# A nanobody on the helical face of an anti-sigma factor antagonist

The starting design is a nanobody (VHH) that rests its CDR2 and CDR3 loops on a mostly helical surface of an anti-sigma factor antagonist from Gammaproteobacteria.

Target sequence: MGFSNRQEADKTVVEIGEARLDASQATPFRDYMFDLINQGQTQLVVDLSQVNFMDSSGLGAIVSVLKQLGDKGAVELASPQKAVNDLFDLTCMDQIFTIHPSVDQALSGKPH

Starting nanobody: QVQLQESGGGLVQAGGSLRLSCTTSGFTSDEYIISWFRQAPGEEREFVGRIFLIRSVTRYADSVKGRFTISRDNAKNTFYLQMNSLKTEDTAVYYCAALSLLTLQEYWGQGTQVTVSS

Predicted starting complex, target first:
């Protein structure tokens, strides 16, 4: 089981403990995030530090989380490795997600 | 099946304006990026601007910022590129393209010619 979460101040940090976010993990990950959102966790940081590969299924899961949140909260991404960053560059994800080099940097933002 | 068709190209004098249309069909979700590109003869295809459907966020190439604007009309399934203050260097074939964020599949229109004369 590769997903966990913890509270850090007003944010929920979600750790993906899987090396690959592909077709096998995309639906489980999406469902995990949707459950958190349905429980009221709407300020989310996704820790990608252990993920060394992502395909369109994984990307679609992350985009689906953004769609599910709407204007109710925020989902930010942290610690993407090179292969994942390359996919984010190809799909221009930095234009719709805030992507941080580390979880610590994601958590260091001011309330406003 | 996703399809795109550009229209509205033509001949215009420098300083003038033109509005291009990209009529779409087969879109069933907000998980697309719609981009405008242009290509002049003998040149590489150049990014002009894009809109992310999921958030309606727009971005533009530096060469067109402040002169070009992307908009959409959901009732007509149409995206527009409003081009103002046109320059002769804006002469090109303009393409609209869609990228699905869920499949990474690209779809391209056939292009429409814009010619800016001095």
């Amino acid at each position: 089981m590769g997903f966990s979460n913890r509270q850090e101040a007003d944010k929920t940090v979600v750790e993906i403990g899987e090396a690959r976010l592909d077709a096998s993990q995309a639906t489980p990950f999406r469902d995990y995030m949707f459950d958190l959102i349905n429980q009221g966790q709407t300020q989310l940081v996704v820790d990608l530090s252990q993920v060394n590969f992502m395909d369109s299924s994984g990307l679609g899961a992350i985009v689906s989380v953004l769609k599910q949140l709407g204007d109710k909260g925020a989902v930010e991404l942290a610690s993407p490795q090179k292969a994942v960053n390359d996919l984010f560059d190809l799909t221009c994800m930095d234009q719709i997600f805030t992507i941080h080099p580390s979880v610590d940097q994601a958590l260091s933002g001011k309330p406003h | 099946q996703v399809q795109l068709q550009e229209s509205g190209g033509g001949l215009v004098q420098a300083g003038g304006s033109l509005r291009l249309s990209c009529t779409t069909s087969g879109f069933t979700s907000d998980e697309y990026i719609i981009s405008w590109f242009r290509q002049a003869p003998g040149e590489e295809r150049e990014f002009v601007g894009r809109i992310f459907l999921i958030r309606s966020v727009t971005r533009y190439a530096d060469s067109v910022k402040g002169r070009f604007t992307i908009s959409r009309d959901n009732a007509k399934n149409t995206f527009y590129l409003q081009m103002n203050s046109l320059k002769t260097e804006d002469t090109a074939v303009y393409y609209c393209a869609a990228l699905s964020l869920l499949t990474l599949q690209e779809y391209w229109g056939q292009g429409t010619q814009v010619t800016v004369s001095s």

Numbering is sequential along each chain and follows no antibody scheme. In the binder's CDR2, F52 lies against target C92, Q95 and I96, while binder I54, R55 and R59 meet target K67, L66 and Q95, respectively. In CDR3, L101 covers target V63, T91 and M93, with binder L102 on target G60 and binder L104 on target S56.

Every structure and effect here is a computer prediction, with nothing measured in a lab. Each design is made from and compared with the parent, the best design so far, and all mutations are in the binder.

## The CDR3 and CDR2 contact patches

What does L99I+L101K do?

L99 only grazes target L90 and T91, whereas L101 sits on target V63, T91 and M93. Predicted binding is greatly reduced, and the design has no reliable placement on the target. A charged lysine on this largely nonpolar patch is a plausible cause, though the two mutations are not separated.

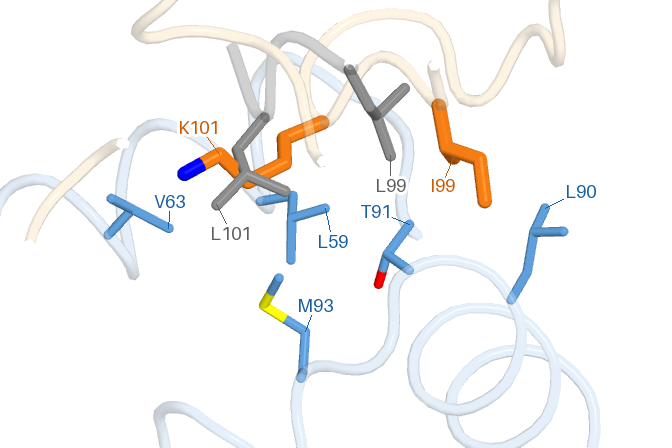
L99I+L101K near target V63, L90, T91 and M93, with old side chains gray, new ones orange and target residues blue. The close-ups each come from a single predicted structure, whose polar contacts are dashed; a bond that most other predictions lack is treated as absent in the text.

How does F52V+Q105E fare?

F52 rests on target C92, Q95 and I96, and binder Q105 makes no lasting contact. The design scores below the parent, and its position is uncertain. Valine may cover too little of the surface under the ring in this parent, but the added negative charge could also matter.

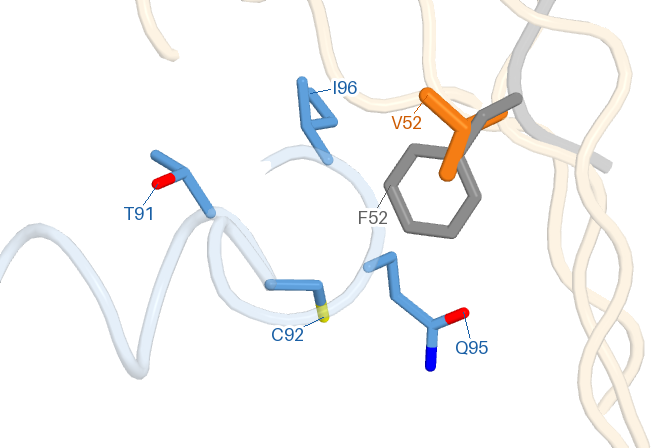
F52V beside target T91, C92, Q95 and I96.

What about E31I+F52Y?

E31, in CDR1, brushes target V63 and K67, while F52 lies on target C92, Q95 and I96. The modelled interaction gets much weaker. No dependable structure shows why. Tyrosine's hydroxyl might crowd the site, or the binder might miss an acidic group near target K67.

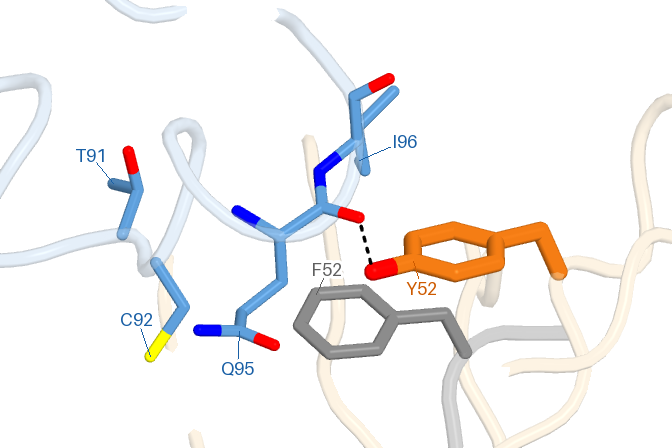
F52Y beside target T91, C92, Q95 and I96.

What does F52V do alone?

This removes the ring from target C92, Q95 and I96 with no other mutation. It is predicted to diminish binding, and the binder's placement is unclear. Valine alone is therefore enough for a loss in this parent, perhaps because the surrounding loop cannot close the gap it leaves.

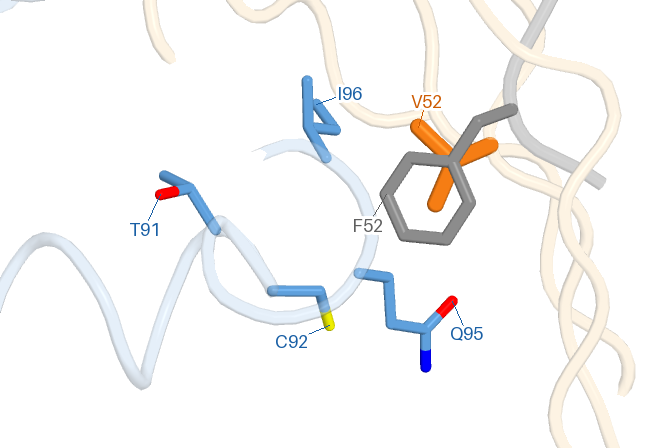
The single mutation F52V with target T91, C92, Q95 and I96.

How does R50M+L101V compare?

R50 lightly touches target C92 and Q95, and L101 covers target V63, T91 and M93. The result is a large predicted loss, without a trustworthy pose. The shorter valine may not reach across the patch, and methionine gives up arginine's charge and hydrogen-bond donors. Either could be responsible.

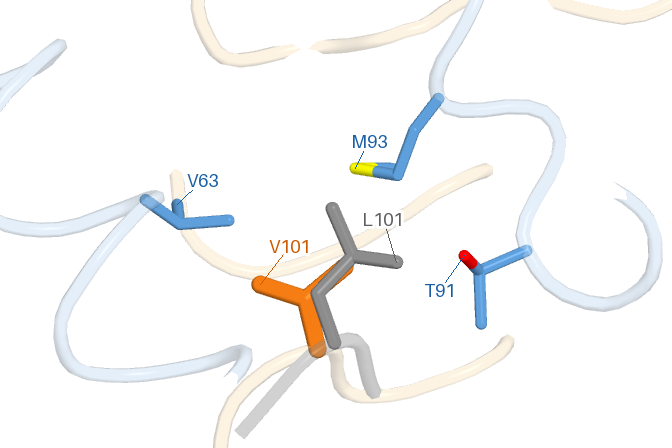
L101V laid onto the parent's pose, with target V63, T91 and M93.

## The flanks around target L66 and S56

What happens with R55G?

The R55 side chain leans on target L66. Predicted binding is reduced, and the new contacts cannot be read with confidence. Glycine removes the side chain and makes the backbone more flexible, so the loss may reflect both less packing and a looser CDR2.

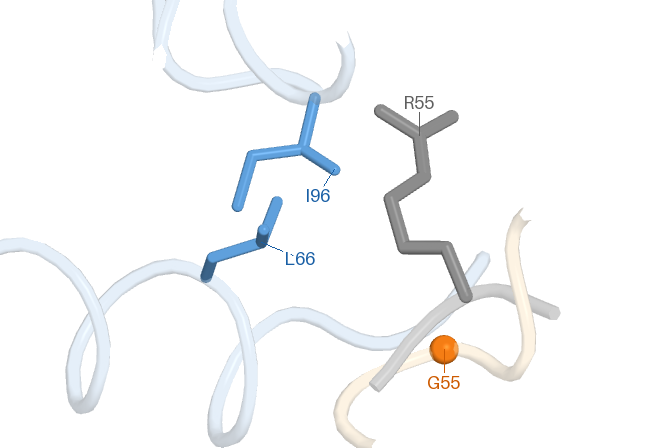
R55G near target L66 and I96.

And with L104A?

L104 lies against target S56. This design ranks below the parent and finds no settled position. Alanine's lone methyl group probably falls short of the surface that leucine reaches.

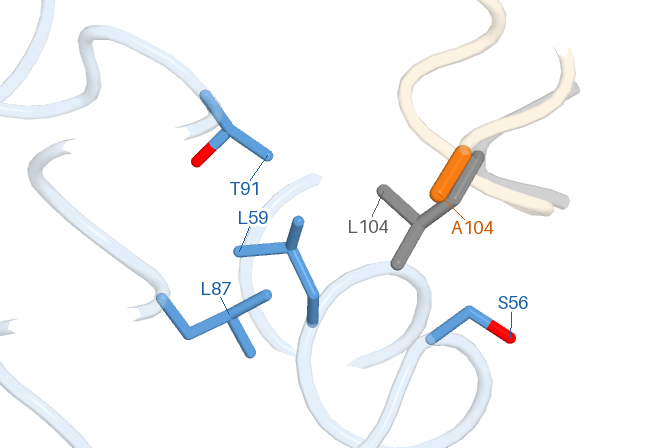
L104A laid onto the parent's pose, with target S56, L59, L87 and T91.

What is the effect of I54D+R59S?

I54 rests on target K67, and R59 on target Q95. The pair is predicted to diminish binding sharply, leaving the arrangement uncertain. Aspartate could in principle pair with the lysine, but nonpolar target V63, L66 and I96 nearby may make a charge costly. Serine's short reach could contribute too.

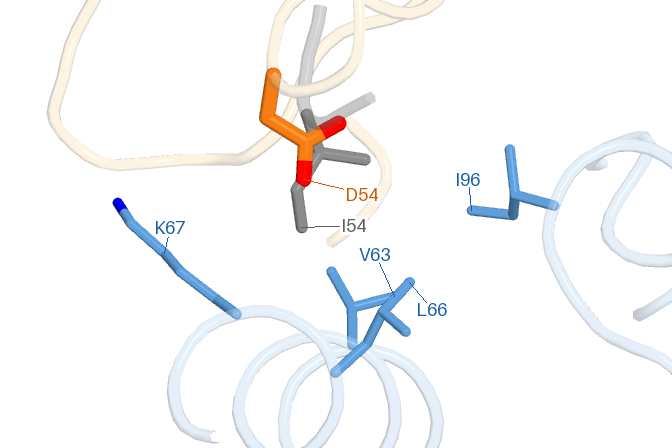
I54D laid onto the parent's pose, with target V63, L66, K67 and I96.

## The surface from target V63 to I96

Where does L101Y rank?

L101 sits on target V63, T91 and M93. The mutation is predicted to boost binding, and this design becomes the parent. Y101 keeps those partners, while binder L104 gains contact with target L87 and L90. The broad ring probably fills the patch better and helps seat the rest of CDR3.

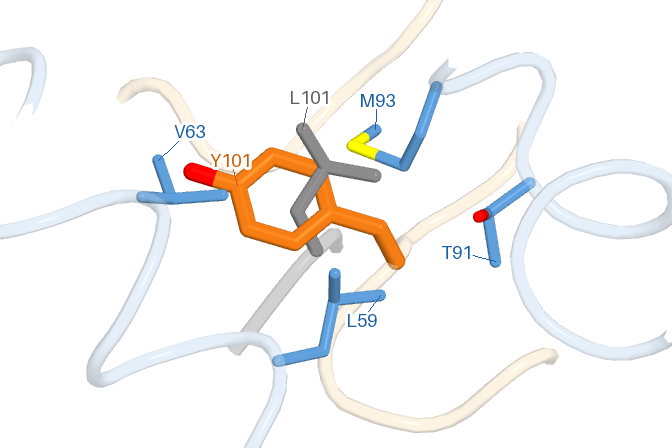
L101Y among target L59, V63, T91 and M93.

What follows from F52L+I54V?

In this parent, F52 touches target C92, Q95 and I96, and I54 touches target V63 and K67. The modelled interaction gets stronger, so both mutations are carried forward.

The new side chains keep those contacts, and V54 adds target I96. Binder R50 and V57 now lie against target Q95. Binder R59 loses its hydrogen bond to the backbone of target Q95 but forms a salt bridge with target D94. Smaller nonpolar side chains may let CDR2 settle closer, although neither mutation can be credited alone.

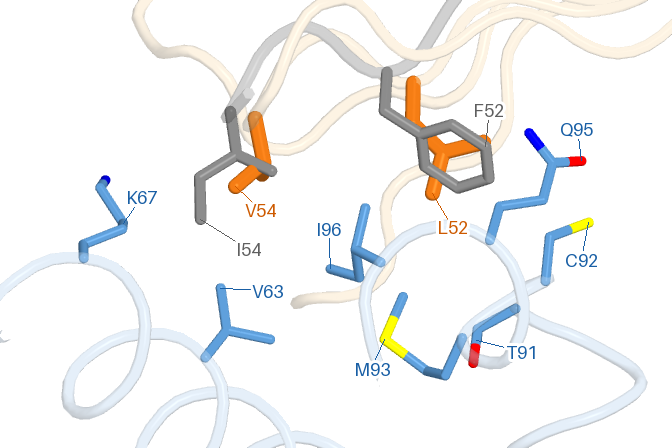
F52L+I54V with target V63, K67, C92, Q95 and I96.

How does R59L+L102T do?

R59 pairs with target D94 and leans on target Q95, while the backbone of L102 hydrogen-bonds to target S56. The design scores far below the parent, with no clear binding arrangement. Leucine cannot make the salt bridge, and threonine, which branches close to the backbone, might disturb the hydrogen bond.

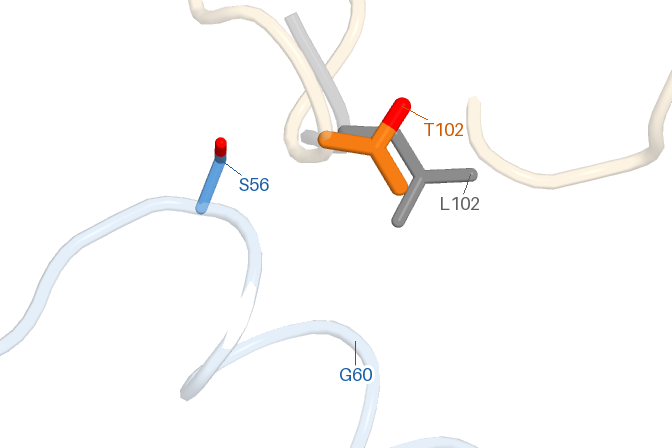
L102T beside target S56 and G60.

What comes of Y101R+T103Q?

Y101 spans target L59, V63, T91 and M93, while T103 just skims target S56. Predicted binding falls steeply, and the contacts are uncertain. As with the earlier lysine, a charge on this nonpolar patch is a likely problem, but the accompanying mutation cannot be ruled out.

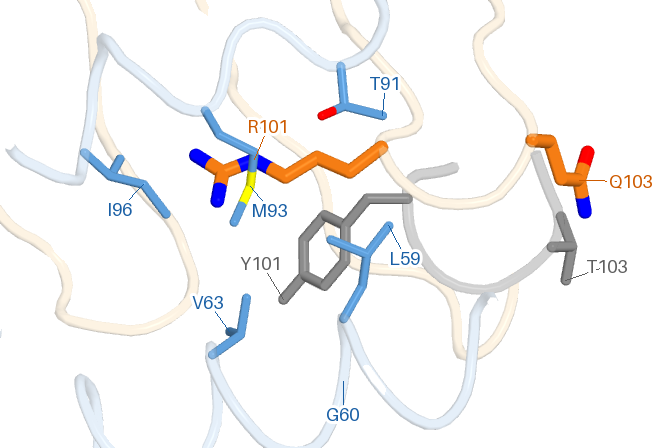
Y101R+T103Q near target L59, V63, T91 and M93.

## CDR1 and the neighbouring loops

Does S29G change anything?

S29, in CDR1, has no consistent contact with the target. Predicted binding is essentially unchanged, and the parent stays. G29 makes no lasting contact either, which probably explains the tolerance. Binder V54 loses its contact with target V63 at no evident cost.

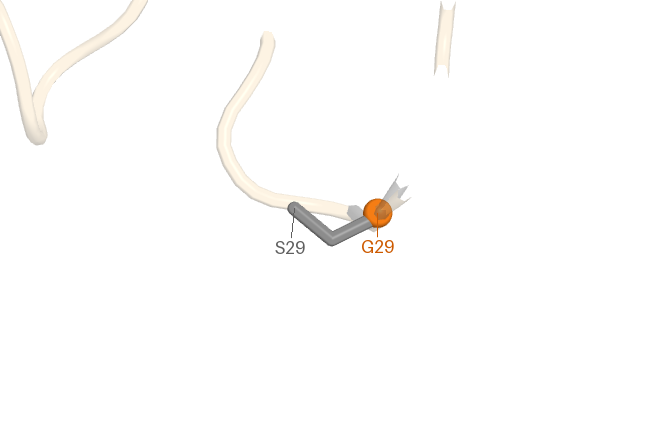
S29G, with no target residue close enough to be drawn.

What does I34V+L52V bring?

I34 has no regular target partner, and L52 lies on target C92, Q95 and I96. This is a predicted gain, and the design becomes the parent. V34 also lacks a steady contact, while V52 keeps target Q95 and I96. Binder I33 shifts from target T91 to C92, and the backbone of binder V57 gains a hydrogen bond to target Q95.

Valine at position 52 gives a predicted loss in the starting design, so its effect seems to depend on its neighbours. V34 or the inherited mutations may help the loops fit around it, or V34 may supply the gain itself.

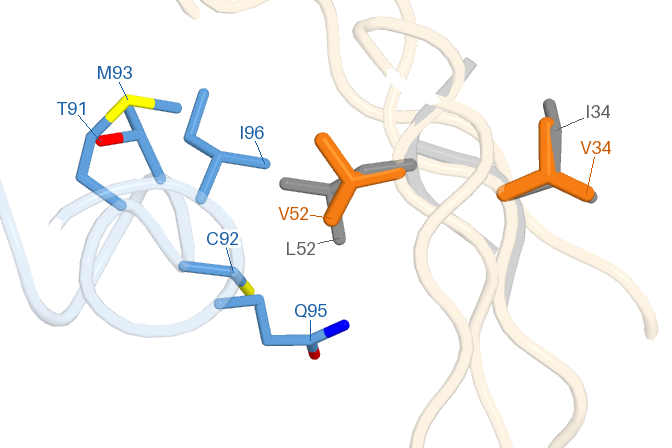
I34V+L52V with target T91, C92, M93, Q95 and I96.

## The rim near target Q95, L87 and K67

How does R50D+L104F turn out?

R50 now rests on target C92 and Q95 and hydrogen-bonds to the latter, while L104 touches target L87. The modelled interaction gets far weaker, with no reliable pose. Aspartate reverses the charge and is probably too short for arginine's contacts, and phenylalanine may be too bulky for its site.

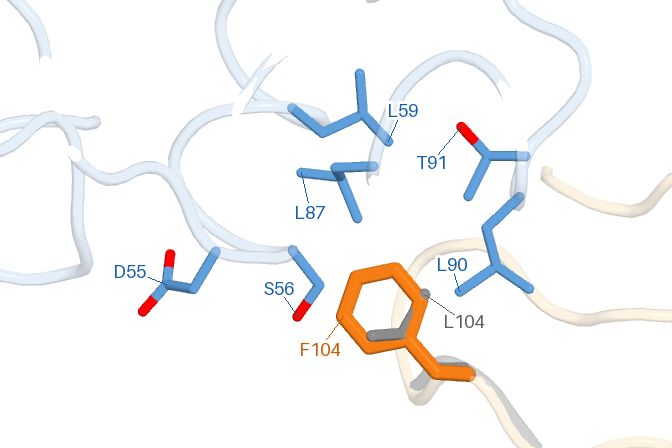
L104F laid onto the parent's pose, near target S56, L59, L87 and L90.

What difference does R59K make?

R59 forms a salt bridge with target D94 and lies along target Q95. The design scores about level with the parent, which is kept. K59 holds the contact with target Q95 but not the salt bridge, suggesting that this charge pair adds little as long as a long, basic side chain remains.

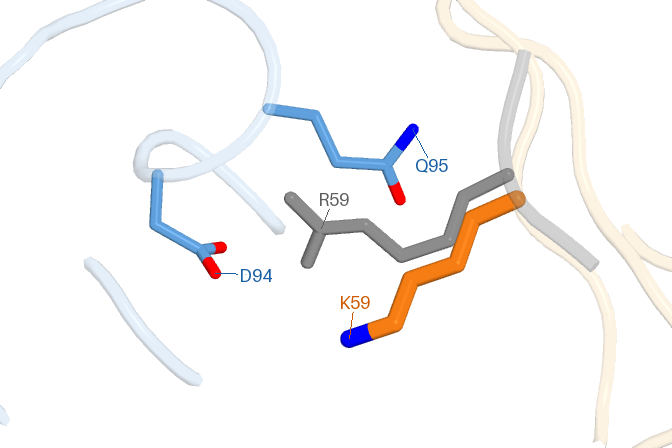
R59K beside target D94 and Q95.

Where does V52L+V57L land?

Both valines touch target Q95 and I96, and the backbone of V57 hydrogen-bonds to target Q95. A large predicted loss follows, and the binder cannot be placed with confidence. An earlier parent accommodates L52, so suspicion falls on L57 or on crowding between the two leucines, though neither is tested alone here.

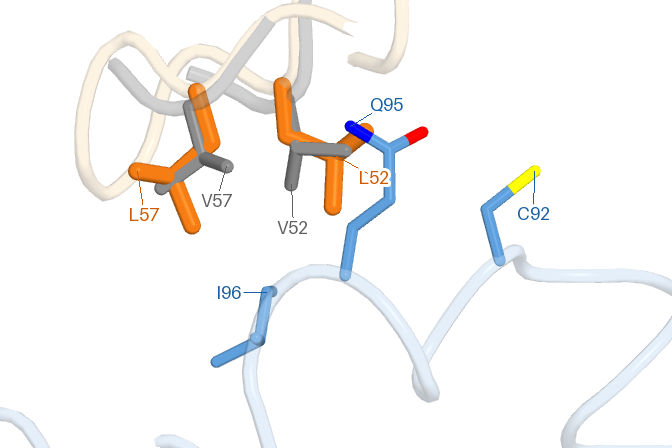
V52L+V57L with target C92, Q95 and I96.

What results from D30E+Y101V?

D30 makes a salt bridge with target K67, and Y101 covers target L59, V63, T91 and M93. Predicted binding is much reduced, and no dependable contacts emerge. Valine probably leaves much of the patch uncovered. Glutamate keeps the charge, but its extra length could misalign the salt bridge.

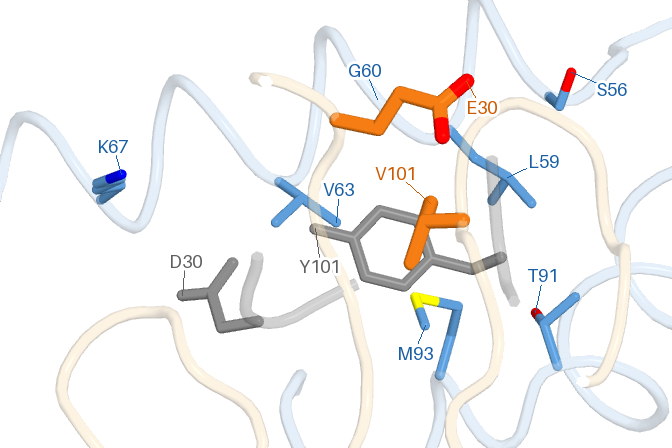
D30E+Y101V near target L59, V63, K67, T91 and M93.

## The whole interface

The best design carries I34V+F52V+I54V+L101Y. Its predicted binding is far above that of the start, and its interface is modelled with confidence.

Final nanobody: QVQLQESGGGLVQAGGSLRLSCTTSGFTSDEYIVSWFRQAPGEEREFVGRIVLVRSVTRYADSVKGRFTISRDNAKNTFYLQMNSLKTEDTAVYYCAALSYLTLQEYWGQGTQVTVSS

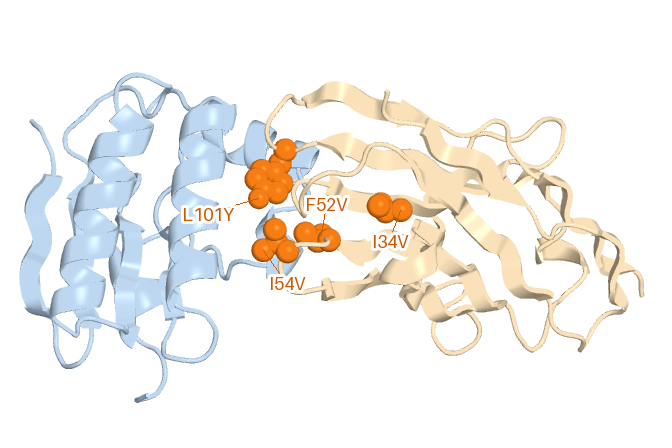
The final complex, with the target pale blue, the binder pale orange and side chains that differ from the start as orange spheres.

The predictions favor a large, uncharged side chain at binder position 101, where tyrosine covers target L59, V63, T91 and M93. L101Y is the only predicted gain traced to a single mutation. Leucines surround it, with L99 on target L90 and T91, L104 on target L87, and the backbone of L102 hydrogen-bonded to target S56.

In CDR2, they favor compact nonpolar side chains in combination. Binder V52, V54 and V57 gather around target I96, with I33 of CDR1 on target C92. Polar contacts complete the interface: binder R50 hydrogen-bonds to target Q95, binder R55 to the backbone of target L66 and G70, and binder D30 pairs with target K67. Arginine and lysine serve about equally at binder position 59.

The predictions argue against trimming binder R55 to glycine or L104 to alanine, and against shrinking position 52 without regard to its neighbours. Less certainly, because these mutations come in pairs, they disfavor a charge or a small side chain at 101, acidic residues at 50 or 54, serine or leucine at 59, and extra bulk at 57 or 104.